A phenylalanine on one of the target's helices, with binder side chains gathered around its ring, is the landmark of this site. The target is a conserved phage C-terminal domain-containing protein from Streptococcus, possibly just one domain of it.

Target sequence: NTVLELEKVQTNKIDINDTDNNNIKSICQEVITYLNQVTKKNFNKNTASHHKYIKARLKEGYELKDFKHVVNVMAATWMGTDYERYLQPQTLFGNKFDSYLNRSIPKNIRSFASAVDERLGF

Starting minibinder, 77 residues: SEKEIAKKILEKLEKKDGDDSDELKQYEKMLDNEEDDEDLAIVIIYQVAKRFASASGGGSGSPEASFLKLLIAKAAQ

Computed backbone of the complex, before any changes:
Amino acid sequence: NTVLELEKVQTNKIDINDTDNNNIKSICQEVITYLNQVTKKNFNKNTASHHKYIKARLKEGYELKDFKHVVNVMAATWMGTDYERYLQPQTLFGNKFDSYLNRSIPKNIRSFASAVDERLGF
Amino acid sequence: SEKEIAKKILEKLEKKDGDDSDELKQYEKMLDNEEDDEDLAIVIIYQVAKRFASASGGGSGSPEASFLKLLIAKAAQ
């Protein structure tokens, strides 16, 4: 019966912890997948050391959107330069994560998009 | 918006070349999945432009590739 099943769900806090652990693993995998897609790299999405950095930031209260912001900003800044080699989980999601999170895409790269739109109209 | 610009670029390039469609389709999928991420759109615009500018090393260069090389040089200042 529906009422009895609702009571079961409310009383099992241990199932909530297992769901949270699976959710954390899924977030870690999504972050690594996003990094690979943006930077065209192939980090293993299941590697524990990559997850370690992401889990540490999640424990500090950061969210999935914060990781995606760091990937976007740093990819725009470093891809195509000598610093491209630093686009990796240890660097991006380590101790400098908050510093990268507070950066923005450089103005010259941002204005590039507007210039492209004007010329594609030929 | 940057998302609209990115979609215009991807759409125009798919119509012209077709063969680069897997990469371009991946970028389109990312833009759809990340609805309000204008920074992602800027990254995609910049990366797509750099890739097409580099790929034109085959000699004949398209008008789009020549244009993108000029914009990339200006953006690097």

That landmark is target Phe112. Every structure and binding outcome here is a computer prediction, not a measurement. Each trial changes the incumbent, the best binder so far.

Q: Binder Glu23 grazes target Lys40, and Leu71 rests on target Phe112, Ala115 and Val116. Would you expect E23G with L71Y to loosen the binder's hold?

A: No, the predicted hold is about the same. Gly23 hydrogen-bonds to Lys40 through its backbone. Tyr71 keeps Phe112 and Ala115, while binder Leu68 picks up Val116, perhaps compensating.

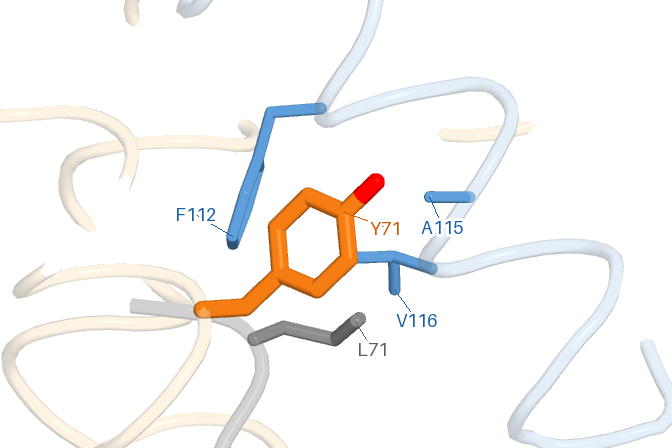
L71Y beside Phe112, Ala115 and Val116, with the old side chain gray, the new one orange and target residues blue. Here and below, any dashes link polar atoms that lie close in one sampled model; the discussion ignores those that don't recur across predictions.

Q: Binder Gly57 sits in a loop with no lasting target contact. Does G57A leave binding intact?

A: Yes, modelled binding is essentially untouched. Ala57 also stays clear of the target, so its methyl group probably matters little.

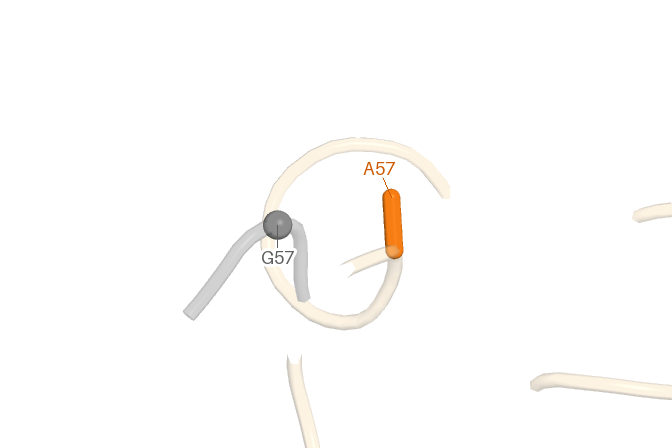
G57A, with no target residue near enough to draw.

Q: Binder Glu34, in a loop, lies against target Tyr34 and forms a salt bridge with target Lys68, despite nearby target Glu30. Binder Gln47 touches target Met79. Does the variant with E34L and Q47F bind less well than the incumbent?

A: Yes, far less well in the prediction. No reliable pose emerges, so new contacts cannot be read. Losing the charge or adding a bulky ring could be responsible.

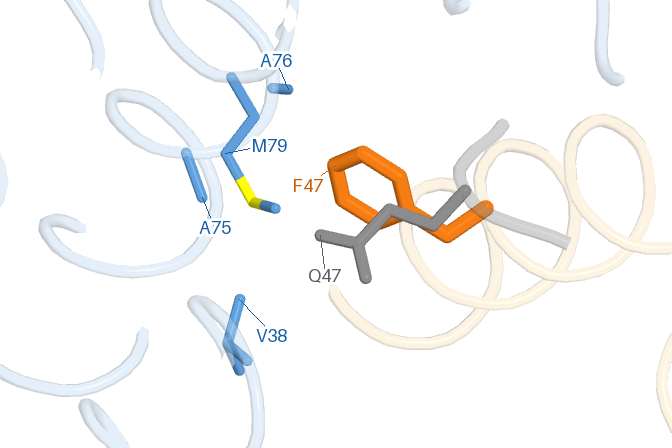
Q47F with target Val38, Ala75, Ala76 and Met79.

Q: Binder Asp39 touches target Ile105, and Phe67 leans on target Arg119. Would you expect D39Q with F67W to weaken the grip?

A: No, the computed grip hardly moves. Gln39 hydrogen-bonds to target His69 and adds contact with Asn72, while Trp67 spreads onto target Val116 and Leu120. Binder Asp37 loses its hydrogen bond to Asn72, so gains and losses may cancel.

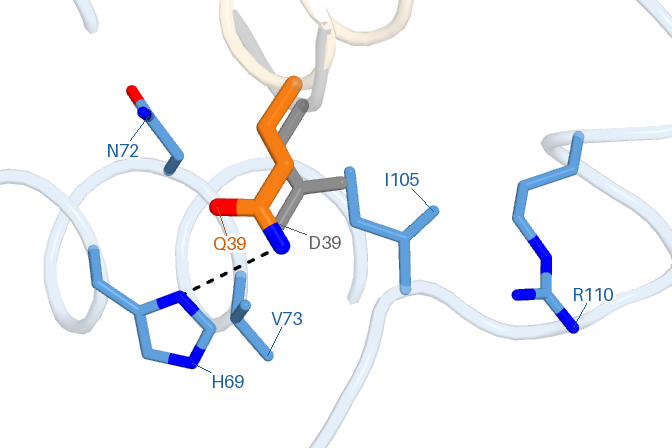
D39Q with target His69, Asn72, Val73, Ile105 and Arg110.

Q: Binder Leu71, in the fourth helix, meets target Phe112, Ala115 and Val116. Does L71V preserve binding?

A: Yes, predicted binding is much the same. The shorter valine reaches only Phe112, suggesting that the other contacts are dispensable.

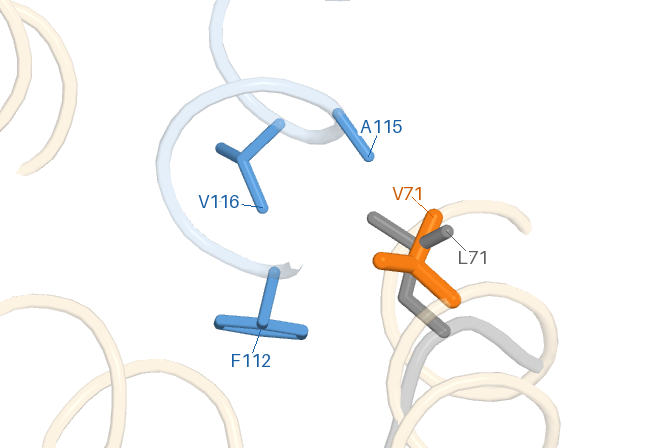
L71V with target Phe112, Ala115 and Val116.

Q: Binder Met30, in the second helix, lies against target Tyr34, Gln37 and Val38. Does the M30L variant bind less well?

A: No, it is predicted to bind better and becomes the incumbent. Leu30 has the same partners, while binder Tyr27 gains a hydrogen bond to the backbone of Val38 and Asp39 reaches target Asn72. Leucine, branched and less flexible, may seat this helix more snugly.

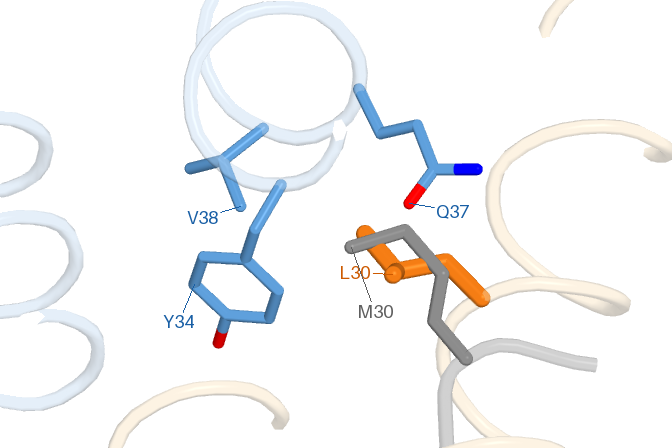
M30L with target Tyr34, Gln37 and Val38.

Q: Would you expect L71M, replacing the binder leucine on target Phe112, Ala115 and Val116, to loosen the hold?

A: No, the modelled hold is about the same. Met71 touches only Phe112, a ring that binder Leu68 now reaches and binder Ala75 leaves. The packing seems to rearrange without net gain.

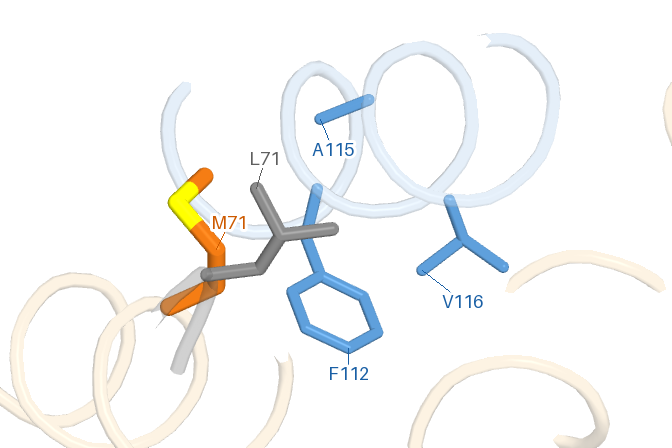
L71M with target Phe112, Ala115 and Val116.

Q: Binder Ile5 touches target Asp117, and Tyr46 covers target Ile109 and Phe112. Does I5M with Y46W leave binding intact?

A: Yes, the prediction barely changes. Met5 adds target Ala113, and Trp46 keeps the tyrosine's partners. The larger ring apparently fits but finds nothing new.

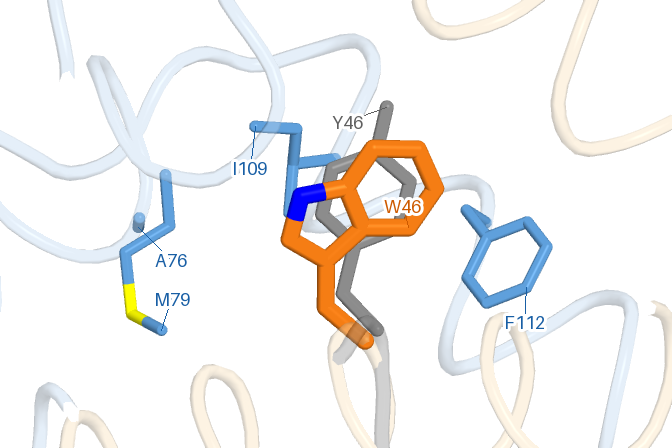
Y46W with target Ala76, Met79, Ile109 and Phe112.

Q: Binder Phe67 now rests on target Arg119 and Leu120. Does the F67E variant bind less well than the incumbent?

A: No, computed binding improves, and the change is kept. Glu67 retains both contacts and forms a salt bridge with Arg119. Complementary charge probably offers more here than a ring, consistent with tryptophan bringing no evident gain.

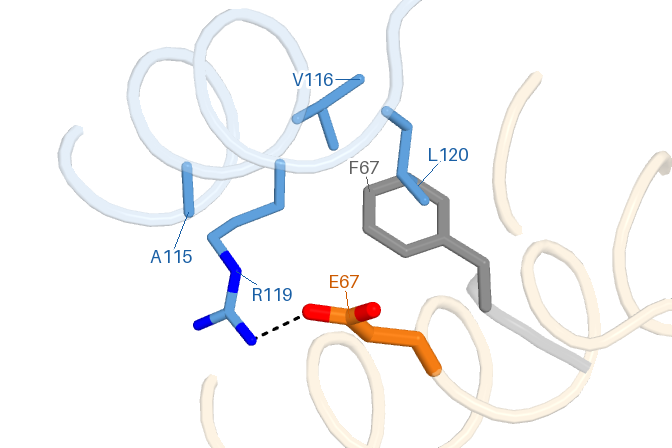
F67E with target Ala115, Val116, Arg119 and Leu120.

Q: Binder Asp39 touches target Asn72 and Ile105 and by now forms a salt bridge with target Arg110. Would you expect D39T to loosen the hold?

A: Yes, the predicted hold loosens. Thr39 adds target Val73 but gives up the salt bridge, the likely cost. Glutamine, also neutral, was tolerated, but in a paired change before this bridge appeared, and it made a hydrogen bond of its own.

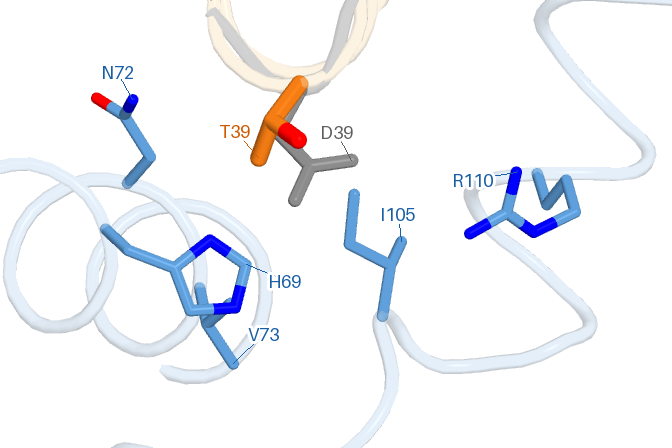
D39T with target His69, Asn72, Val73, Ile105 and Arg110.

Q: Binder Leu30 nestles against target Tyr34, Gln37 and Val38. Does L30R leave binding intact?

A: No, it severely impairs modelled binding. Arg30 loses target Tyr34, as does binder Glu34, and binder Tyr27 lets go of Val38. A long, charged side chain seems to disrupt a patch that accepts nonpolar methionine and leucine.

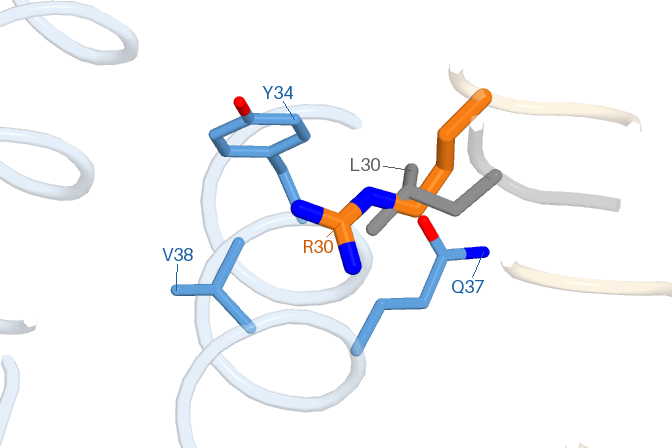
L30R with target Tyr34, Gln37 and Val38.

Q: Binder Glu64 touches target Leu120. Does the E64K variant bind less well?

A: No, about as well by prediction. Lys64 keeps the contact and hydrogen-bonds to the backbone of Leu120. That bond may add little because water can satisfy the same groups.

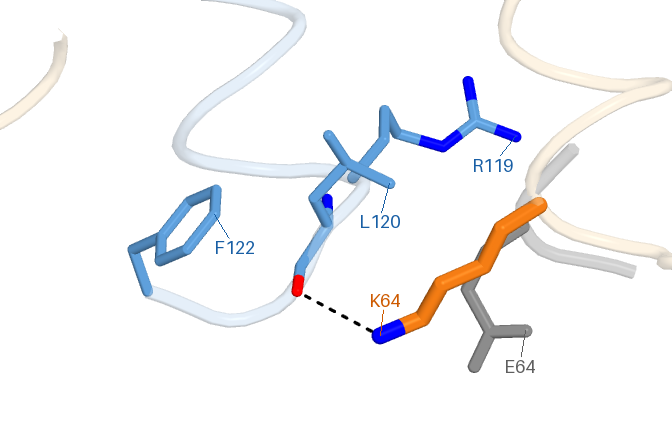
E64K with target Arg119, Leu120 and Phe122.

Q: Binder Gln47, in the third helix, lies on target Met79. Would you expect Q47V to weaken the grip?

A: No, the computed grip holds steady. Valine also meets Met79, so the amide appears unnecessary.

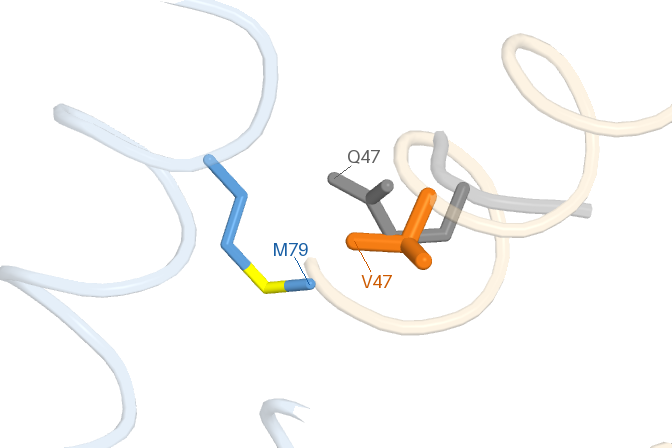
Q47V with target Met79.

Q: Binder Glu34 rests on target Tyr34 and pairs with target Lys68, close to the like charge of target Glu30. Does E34G leave binding intact?

A: No, predicted binding falls sharply. The pose shifts, Gly34 merely brushes target Asn72, and binder Tyr27 leaves target Val38. The glutamate's salt bridge and packing probably anchor this loop, outweighing any repulsion. That would also fit the earlier loss with E34L, although Q47F accompanied it.

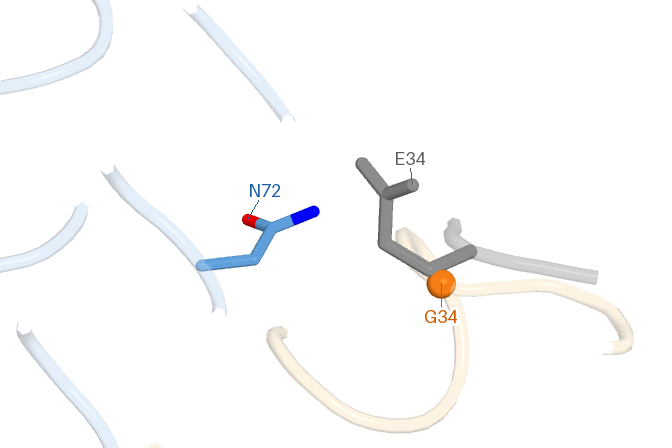
E34G with target Asn72, the old binder laid onto the new pose.

Q: Binder Leu13, in the first helix, has no stable target contact, while Leu71 touches target Phe112 and Ala115. Does the variant with L13H and L71M bind less well?

A: No, it is predicted to bind better, and both changes are kept. His13 lies against target Phe122 and hydrogen-bonds to its backbone, while Met71 meets Phe112 and target Leu120. Binder Ala49 and Leu68 also close around Phe122, and Glu2 hydrogen-bonds to target Ser114, though Glu67 slips off Arg119. Enclosing Phe122 may explain the gain. L71M alone made little difference on an earlier incumbent, but L13H is never tested alone, so the credit stays with the pair.

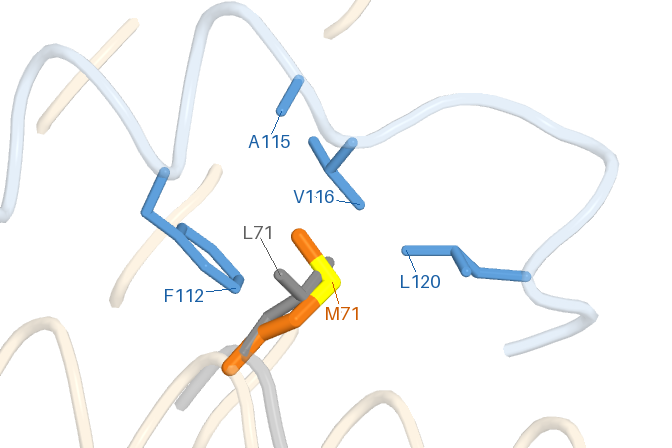
L71M with target Phe112, Ala115, Val116 and Leu120.

Q: Binder Asp39 touches target Asn72 and Ile105 and pairs with Arg110, while Glu64 skims target Leu120. Would you expect D39T with E64K to loosen the hold?

A: Yes, the modelled hold loosens greatly. Lys64 bonds to the backbone of Leu120, but Thr39 again gains target Val73 and loses the salt bridge, and binder Asp37 loses its hydrogen bond to Asn72. The earlier single changes point toward D39T, though they do not explain the size of this drop.

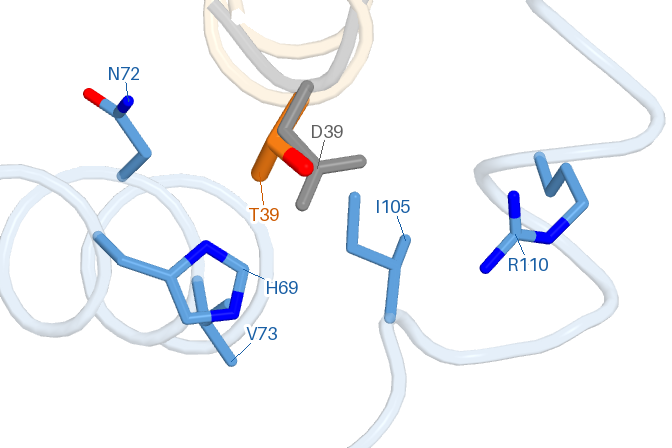
D39T with target His69, Asn72, Val73, Ile105 and Arg110.

The best design carries L13H, M30L, F67E and L71M. It is predicted to bind far better than the start, with a confidently modelled interface.

Final sequence: SEKEIAKKILEKHEKKDGDDSDELKQYEKLLDNEEDDEDLAIVIIYQVAKRFASASGGGSGSPEASELKLMIAKAAQ

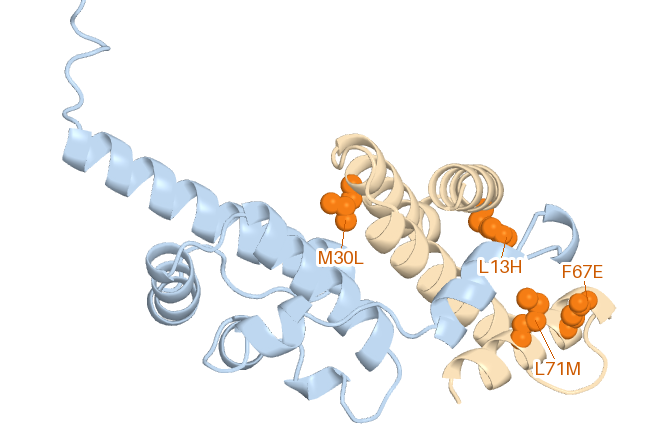
The final complex, target pale blue and binder pale orange, with side chains that differ from the start as orange spheres.

The predictions favor a binder that surrounds target Phe112 with nonpolar and aromatic side chains, here at positions 46, 49, 68, 71, 72 and 75. Position 71 accepts several shapes, provided, it seems, that it reaches the ring. Target Phe122 gathers a second cluster, including binder Ile9, Phe52 and His13, which also bonds to its backbone. Against target Tyr34 and Val38, leucine is the preferred residue tried at binder position 30, with Tyr27 bonding alongside.

They also favor acidic side chains facing the target's positive charges: Glu34 for Lys68 and Asp39 for Arg110. Glutamate is preferred at 67 too, although its bridge to Arg119 is absent from the final model. Binder positions 47, 57 and 64 tolerate the single changes tried. The choices to avoid are arginine at 30, glycine at 34, threonine at 39 and the pairing of Leu34 with Phe47.